Two helical turns and the edge of a β-strand ask different things of a binding partner: exposed nonpolar side chains offer surface to bury, while backbone amides and carbonyls require well-aligned hydrogen bonds. The site studied here, on the bacterial UPF0102 protein GTO29_16340, presented both helix and strand to a nanobody. All structures were computed, and every gain, loss or neutral effect described is likewise an estimate, not a measurement.

Target sequence: MASTRQIGELGERIAEAFLKIKGYQLVKRNYRYAGREIDLLVKKGCILVAVEVKLRRGSRFGAAAEAVDARKLERIRTALQGLLSAACKALTPRIDLVVVDFAEDEREMLVTHIEGVS

Starting nanobody: EVQLVESGGGLVQPGGSLRLSCAASGYTDGLNFMGWYRQAPGKGREFVAAIRTDGITVYADSVKGRFTISRDNSKNTVYLQMNSLRAEDTAVYYCAAYFGPDTARAYWGQGTQVTVSS

Co-folded model of the target and the binder:
């Protein structure tokens, strides 16, 4: 049985692959700034996106996505602001949510990408 | 229901080549992209490559230039040509198939073992 950390990493790798095939470019995995964490940092054009990845298993399969905790959103926003530079004046920050749902048998999954959760 | 059948794994010496196949069967309406993940012993599952139905491909940096993903849309089959294999490519390779755009339902195969050893 995979550890909690291994399961979380799988969800992040699935989200990363899904975003890459949708045309996003990976900037950084597990970005840490001043004790704050961004699961995936990606960009598409001049939009810089901090992606929060949630993994859900079992009975919650297919349930509507829950809102990201407001305190966590503020920490992510602060980390994004620290990344913005004068080098690209058109760079627009955004926070997205990707929910990865596994069925009980782990043979089926659902990947939901919600743009602009804050 | 969708079924994924992987084949082509095996034992190969460093520098060698293998070609993996994954055929999707059953209800395949809405198939958007297919790809490969791998999991080495004691490590988390990682993305390898994916191809969209319009031919757009994405590769992990660790395999770019050595692996080539392709597909036969008429058979809903994806292929992974693996050249210049290294010991670190040893893993179970899992096929994945994704349906739908922003909310994608995806399925895993059972995996095929690739062992690179002298």
């Amino acid at each position: 049985m995979a550890s909690t950390r291994q399961i979380g990493e799988l969800g992040e790798r699935i989200a990363e692959a899904f975003l890459k095939i949708k045309g996003y470019q990976l900037v950084k995995r597990n970005y840490r700034y001043a004790g704050r964490e961004i699961d995936l940092l990606v960009k598409k054009g001049c939009i810089l996106v901090a992606v929060e990845v949630k993994l859900r298993r079992g009975s919650r399969f297919g349930a509507a996505a829950e809102a990201v905790d407001a305190r966590k959103l503020e920490r992510i926003r602060t980390a994004l602001q620290g990344l913005l530079s004068a080098a690209c004046k058109a760079l627009t920050p955004r926070i997205d949510l990707v929910v990865v749902d596994f069925a009980e048998d782990e043979r089926e999954m659902l990947v939901t990408h919600i743009e602009g959760v804050s | 229901e969708v079924q994924l059948v992987e084949s082509g794994g095996g034992l190969v010496q460093p520098g060698g080549s293998l070609r993996l196949s994954c055929a999707a069967s059953g209800y395949t309406d809405g198939l958007n992209f297919m790809g490969w993940y791998r999991q080495a012993p004691g490590k988390g599952r990682e993305f390898v490559a994916a191809i969209r139905t319009d031919g757009i491909t994405v590769y992990a940096d660790s395999v770019k230039g050595r692996f080539t993903i392709s597909r036969d849309n008429s058979k809903n089959t994806v292929y992974l040509q693996m050249n210049s294999l290294r010991a670190e490519d040893t893993a179970v390779y899992y096929c994945a198939a994704y349906f739908g755009p922003d909310t994608a339902r995806a399925y895993w195969g059972q995996g095929t073992q690739v062992t690179v050893s002298s």

Numbering is sequential along each chain, without an antibody numbering scheme. Target residues are labelled as such, and all others belong to the nanobody.

In the starting model, framework residues Arg45, Tyr37 and Phe47 lay against target Leu10, Ile14 and Ala17, respectively. Phe33 of CDR1 and Arg52 and Val58 of CDR2 gathered around target Ile21. The backbones of CDR3 residues Asp102, Ala104 and Ala106 paired with those of target His113, Val111 and Met109. At each step, a script applied edits to the working design, the best found so far, and the result was compared with it.

The first step, Arg52→Asn/Asp102→Glu, left the ranking essentially unchanged. In CDR2, Asn52 still touched target Ile21 but lacked the arginine's hydrogen bond to that residue's backbone. Glu102 retained the backbone bond to target His113, while losing both a salt bridge to target Lys22 and a close approach to the like charge of target Glu115. These losses of attraction and repulsion may have offset each other. The starting sequence remained the working design.

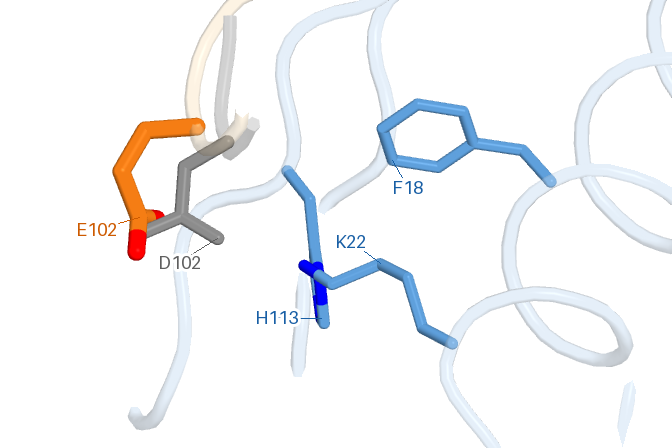
Asp102→Glu near target Phe18, Lys22 and His113, with the old side chain in gray, the new one in orange and target residues in blue. In every panel, a dashed line is a polar contact in that particular model; a bond that most other predictions lack is treated as absent in the text.

Asn32→Trp/Ala106→Gly was strongly favored by the calculation. Asn32 in CDR1 had made no persistent contact, whereas the broad indole of tryptophan covered target Phe18, Ile21 and Lys22. Gly106 gave up side-chain contact with target Met109 but preserved the backbone hydrogen bond. Tyr37 also reached target Leu10, and Asp102 no longer sat close to target Glu115. Burial of the helix and relief of crowding beside the strand were both plausible contributions. The two edits entered the working design.

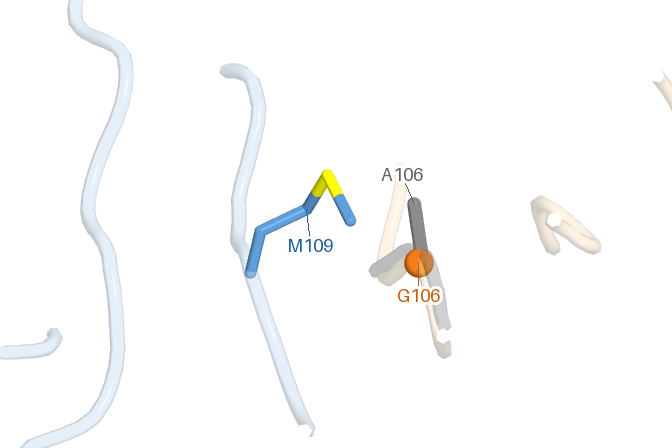
Ala106→Gly beside target Met109.

Thr103→Asp/Arg105→Tyr ranked worse. Within CDR3, Thr103 had rested on target Leu110, which the aspartate only grazed. Tyr105 contacted target Phe61 and Leu110, but offered target Glu108 a neutral hydrogen bond in place of a salt bridge. Phe33 lost target Phe18, and Tyr37 lost target Leu10. Placing a carboxylate near leucine while removing a charge pair probably suited this face poorly, and neither edit was kept.

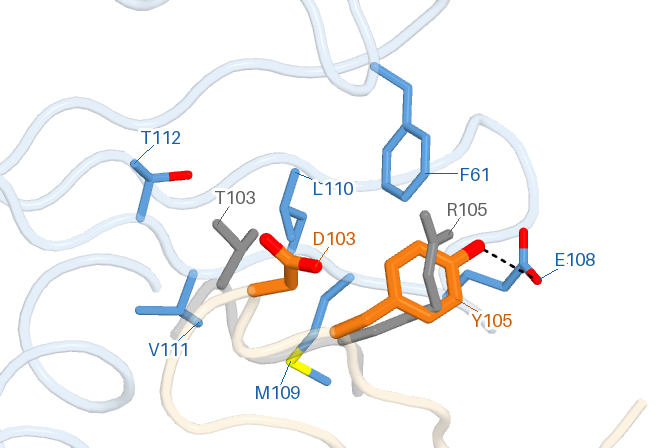
Thr103→Asp/Arg105→Tyr with target Phe61 and Glu108 through Thr112.

With Val58→Ile/Tyr98→Val/Asp102→Pro, the modelled interface deteriorated. Ile58 held target Ile21 but not Lys20, and the short Val98 in CDR3 scarcely reached target Met109, against which the tyrosine ring had lain. Proline only brushed target Val111, as Asp102 did in this working design. Tyr37 traded target Leu10 and Ile14 for Ala17, and Phe33 lost target Phe18, suggesting a looser seat on the helix. The edits were discarded.

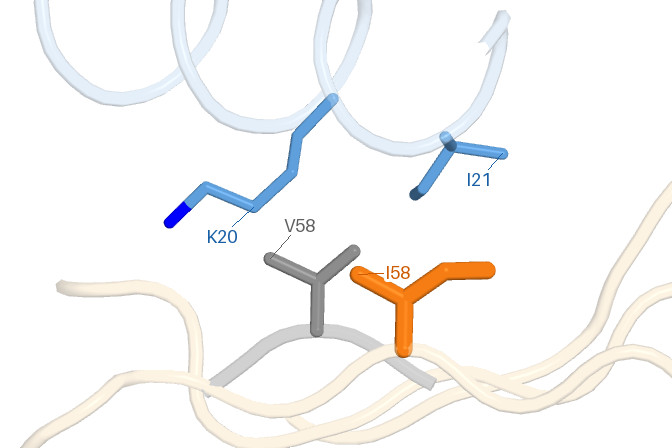
Val58→Ile beside target Lys20 and Ile21.

The predicted effect of Gly106→Thr/Tyr107→Phe was strongly negative, and the pair was dropped. No reliable bound arrangement emerged, so new contacts could not be assigned. Previously, Gly106 had bonded to the backbone of target Met109, and its CDR3 neighbor Tyr107 had leaned on target Glu108. A β-branched side chain might have obstructed the backbone pairing, although the loss of the tyrosine hydroxyl could also have mattered.

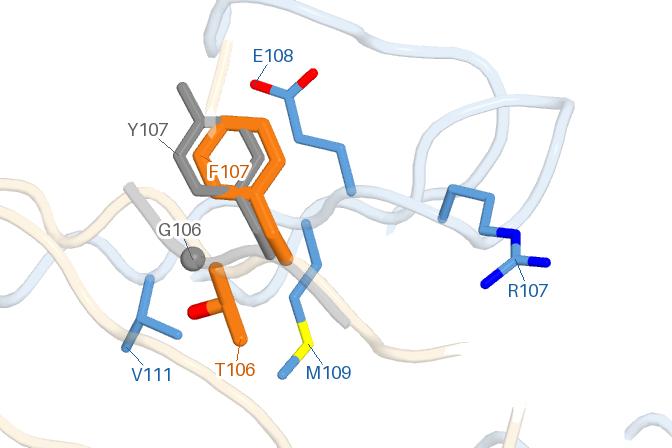
Gly106→Thr/Tyr107→Phe with target Arg107, Glu108, Met109 and Val111.

Val58→Tyr/Gly106→Trp was far inferior by the score and likewise gave no trustworthy complex. Both edits put large rings where small residues had met the target, Val58 at target Lys20 and Ile21 and Gly106 at target Met109. Crowding at either place was a reasonable inference. The working design stayed as it was.

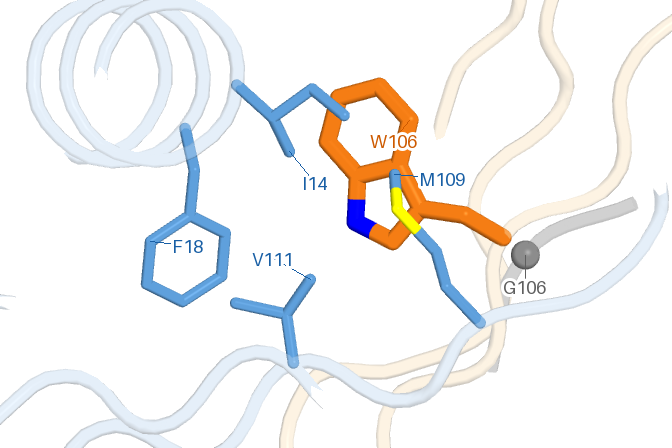
Gly106→Trp with target Ile14, Phe18, Met109 and Val111.

The calculation heavily disfavored Tyr59→Phe/Tyr98→Val/Arg105→Gly. Tyr59 in CDR2 had made only glancing contact with target Lys20, but the other edits removed the ring lying on target Met109 and the cation paired with target Glu108. The variant could not be placed with confidence, perhaps because two supports of CDR3 had gone together, and it was set aside.

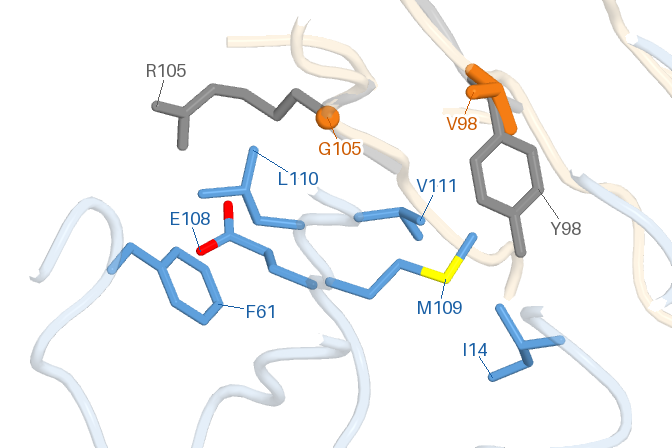
Tyr98→Val/Arg105→Gly with target Ile14, Phe61 and Glu108 through Val111.

For Val58→Ile/Arg105→His/Tyr107→Gln, the predicted effect was negative. Ile58 added target Ala17 to the valine's contacts. His105 touched target Leu110 and hydrogen-bonded to target Glu108 without forming a salt bridge, while Gln107 merely skimmed the region where tyrosine had rested on that glutamate. Framework Gly42 also lost a backbone hydrogen bond to target Gln6. The extra helix contact apparently did not compensate, and nothing was carried forward.

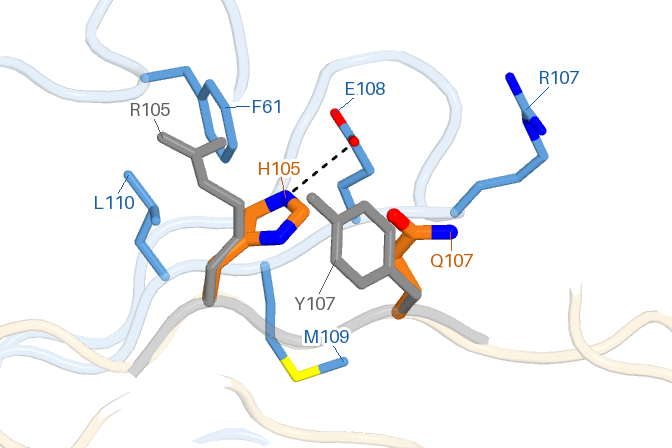
Arg105→His/Tyr107→Gln with target Phe61 and Arg107 through Leu110.

Ala50→Val/Ala104→Tyr ranked much worse. In CDR2, valine made less contact with target Ile21 than the smaller alanine had. Tyr104 preserved both the contact with target Phe18 and the backbone bond to target Val111, and added side-chain contact with the latter. These changes hardly explained so large a decline, though added bulk might have strained the fit. Both alanines stayed.

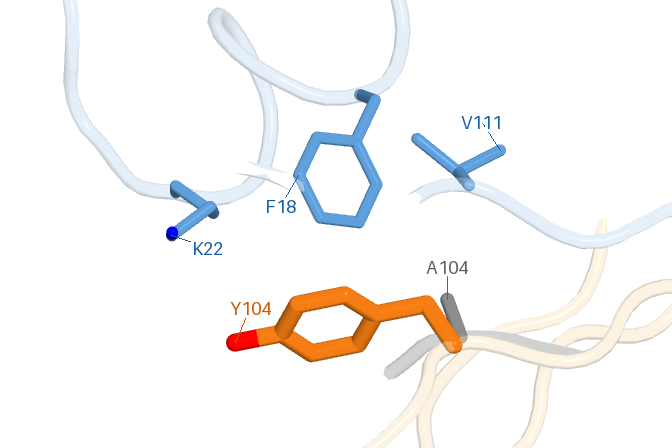
Ala104→Tyr with target Phe18, Lys22 and Val111.

The modelled interface deteriorated sharply with Ile56→Leu/Gly106→Phe. Leu56 in CDR2 lost the isoleucine's marginal contact with target Ile21. Phe106 maintained the backbone bond and lay against target Ile14, Met109 and Val111, but Tyr98 lost target Met109 and Tyr37 lost target Leu10. The new ring seemed to gain its contacts at the expense of its neighbors, and the variant was not retained.

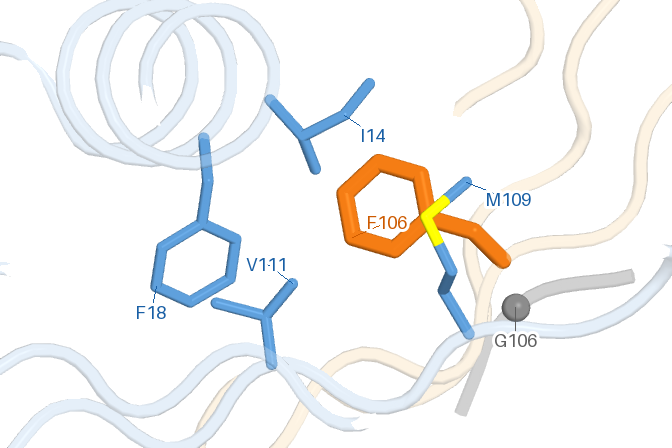
Gly106→Phe with target Ile14, Phe18, Met109 and Val111.

Ala50→Leu/Tyr98→Val/Arg105→Tyr was strongly disfavored and was abandoned. It enlarged the residue beside target Ile21, shortened the one on target Met109 and removed the positive charge facing target Glu108. Without a dependable model of the complex, the damage could not be traced to any one of these.

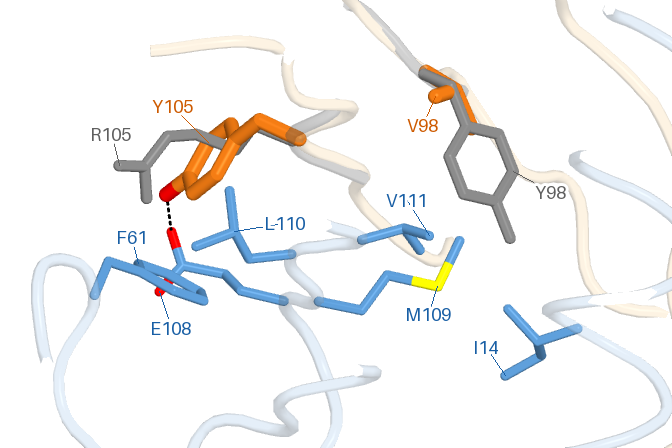
Tyr98→Val/Arg105→Tyr with target Ile14, Phe61 and Glu108 through Val111.

Leu31→Ala/Ala104→Leu proved inferior by the score. Position 31 in CDR1 made no lasting target contact in either form. Leu104, like the earlier tyrosine, added contact with target Val111 while keeping the backbone bond and the contact with target Phe18. Limited room at 104 or an indirect effect on CDR1 was possible, but the contacts did not settle the cause. The working design was unchanged.

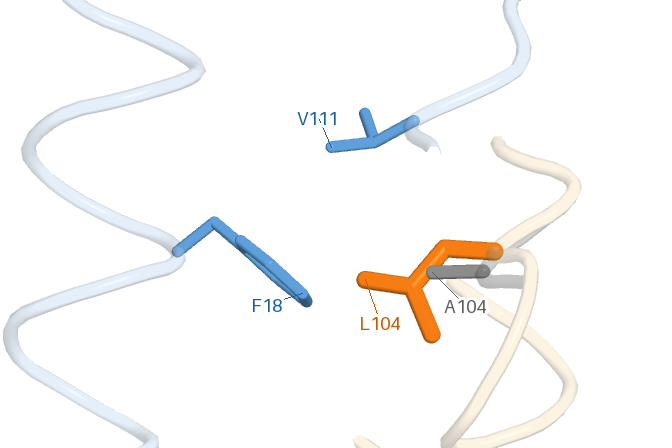
Ala104→Leu with target Phe18 and Val111.

Ala104→Met/Gly106→His had a large negative predicted effect, with no credible binding geometry. Both original residues had been small and had paired through their backbones with target Val111 and Met109. Enlarging them together may have prevented the close approach that strand pairing requires. Neither edit was adopted.

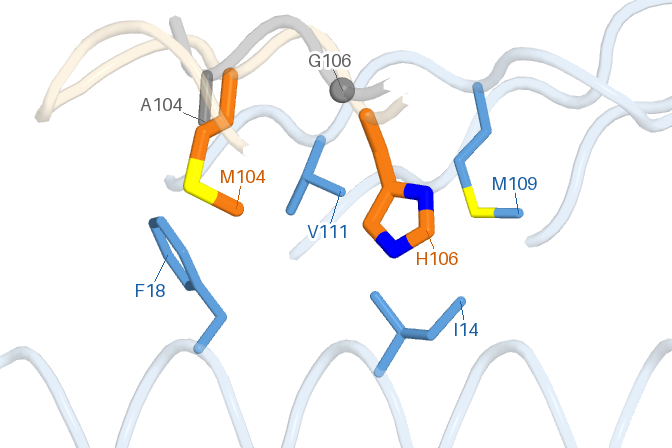
Ala104→Met/Gly106→His with target Ile14, Phe18, Met109 and Val111.

Trp32→Ile/Tyr59→Gln ranked below the working design. Isoleucine sustained none of the indole's contacts with target Phe18, Ile21 and Lys22. Gln59 lost the faint touch on target Lys20, and Tyr37 left target Leu10. The larger contact loss was at position 32, suggesting that hydrophobicity there was insufficient without the reach of the ring. Trp32 and Tyr59 were kept.

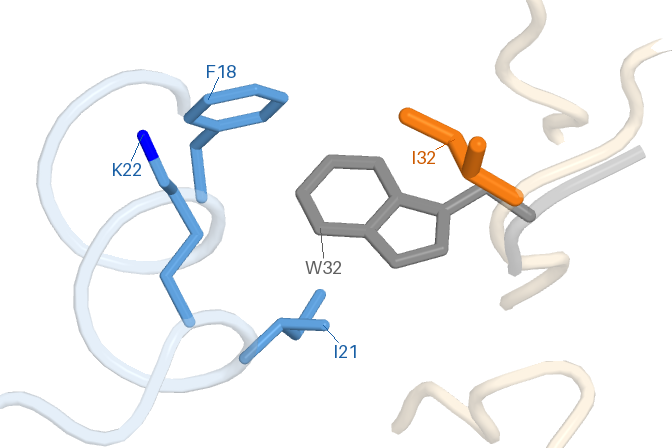
Trp32→Ile with target Phe18, Ile21 and Lys22.

The calculation disfavored Gly106→Leu/Tyr107→Phe, which was also dropped. Leu106 kept the backbone bond and touched target Ile14 and Met109, and Phe107 lay on target Glu108 as tyrosine had. However, Phe33, Tyr37 and Gly42 lost their contacts with target Phe18, Leu10 and Gln6, respectively. The decline was milder than with Gly106→Thr/Tyr107→Phe, so the larger leucine was better tolerated than threonine. Shape or polarity at 106 therefore appeared to matter as well as volume.

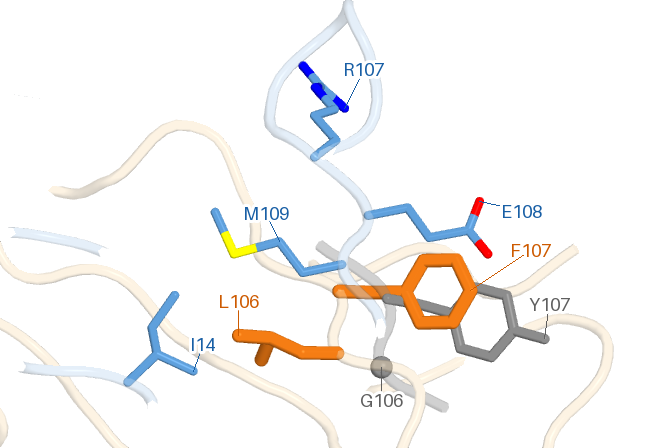
Gly106→Leu/Tyr107→Phe with target Ile14, Arg107, Glu108 and Met109.

With Phe33→His/Asp102→Asn, the modelled interface improved. His33 preserved the contacts with target Phe18 and Ile21 using a smaller, more polar ring. Asn102 lightly touched target Thr112 and His113 in addition to Val111, and Tyr98 gained contact with target Phe18. Better accommodation of the rings around that phenylalanine, or removal of a carboxylate beside the strand, could have accounted for the gain. Both edits joined the working design.

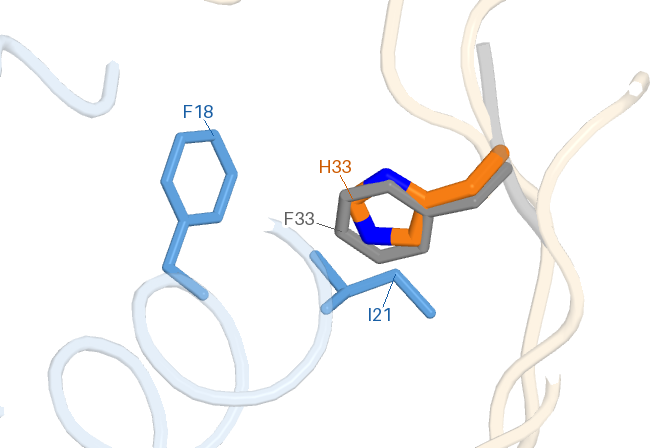
Phe33→His with target Phe18 and Ile21.

Tyr98→Asp/Arg105→Thr ranked far worse. Aspartate replaced a ring spanning target Phe18 and Met109 with a short, charged group that hardly reached the methionine. Thr105 lost the salt bridge to target Glu108 and most of the contact with target Leu110. His33 and Tyr37 also lost target Phe18 and Ile14, respectively. New contacts from Ala50 to target Ile21 and from Asn102 to target Lys22 were apparently too little in exchange, and the edits were rejected.

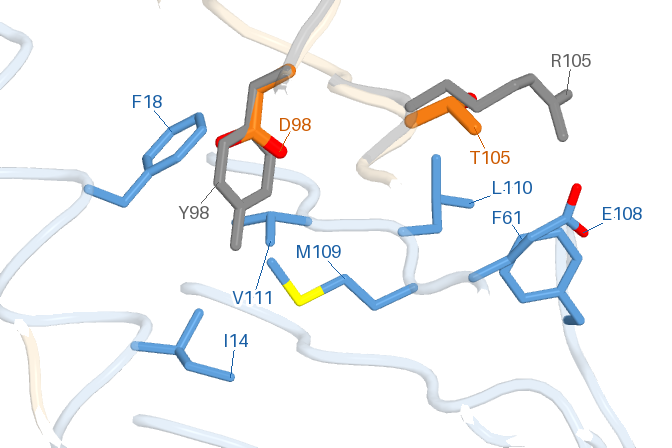
Tyr98→Asp/Arg105→Thr with target Ile14, Phe18, Phe61 and Glu108 through Val111.

Gly30→Asn/Tyr98→Phe/Ala104→Ser was superior by the score. Position 30 in CDR1 remained without steady target contact. Phe98 retained target Phe18 and Met109, and Ser104 retained target Phe18 and the backbone bond to target Val111. Arg105 lost target Leu110 and framework Trp108 lost target Phe102, so the contacts offered no clear reason for the improvement. Shedding a hydroxyl in nonpolar surroundings at 98 was one possibility. All three edits were carried into the working design.

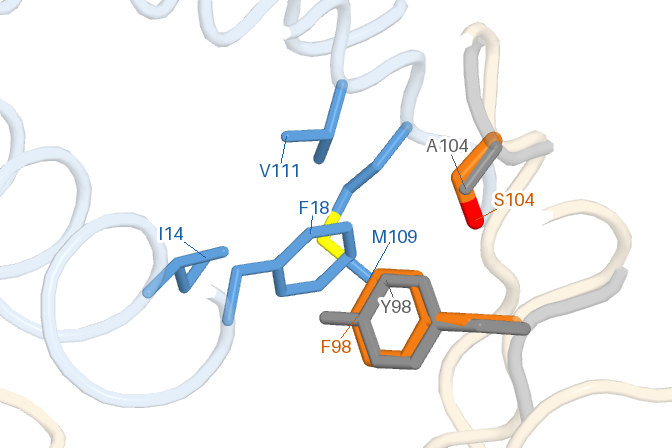
Tyr98→Phe/Ala104→Ser with target Ile14, Phe18, Met109 and Val111.

His33→Phe/Asn102→Asp, which restored two starting residues, was strongly disfavored by the calculation. Phe33 touched target Phe18 and Ile21 as histidine had, but Asp102 lacked the asparagine's backbone bond to target His113. Phe98 lost target Phe18, and Pro101 in CDR3 lost a backbone hydrogen bond to target Lys22. This supported the value of the His33/Asn102 pair without separating their contributions, and both were retained.

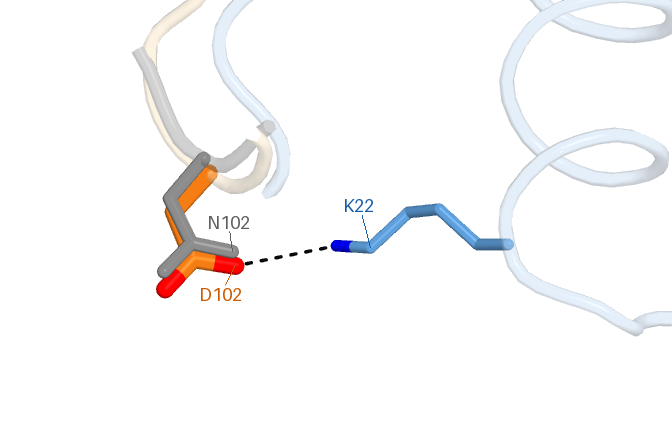
Asn102→Asp near target Lys22.

The best design overall thus carried Gly30→Asn/Asn32→Trp/Phe33→His/Tyr98→Phe/Asp102→Asn/Ala104→Ser/Ala106→Gly. It ranked far better than the start, and its interface was predicted with confidence.

Final nanobody: EVQLVESGGGLVQPGGSLRLSCAASGYTDNLWHMGWYRQAPGKGREFVAAIRTDGITVYADSVKGRFTISRDNSKNTVYLQMNSLRAEDTAVYYCAAFFGPNTSRGYWGQGTQVTVSS

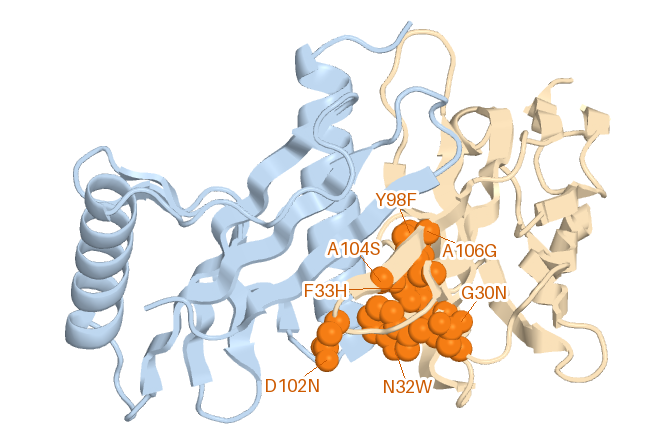
The whole final complex, with the target in pale blue, the nanobody in pale orange and side chains that differ from the start as orange spheres.

Taken together, the predictions favored rings over the target helix and small residues where CDR3 met the target strand, although no edit was tested alone. Around target Phe18, Ile21 and Met109, the preferred combination was a broad tryptophan at 32, histidine at 33 and an aromatic residue at 98, with phenylalanine in the best design. Tyr37, Arg45, Phe47, Arg52 and Val58 completed the cover of the helix.

Along the strand and its adjoining loop, the models favored backbone pairing from Asn102, Ser104, Gly106 and Trp108 to target His113, Val111, Met109 and Arg107. This went with a neutral amide at 102, a small side chain at 104 and none at 106. Target Glu108 was best served by the positive charge of Arg105 and the ring of Tyr107. The changes to avoid, by these predictions, were added bulk at 50, 104 or 106, loss of the rings at 32 or 98, and removal of the charge at 105. Extra contacts from a larger side chain were no assurance of a better modelled interface.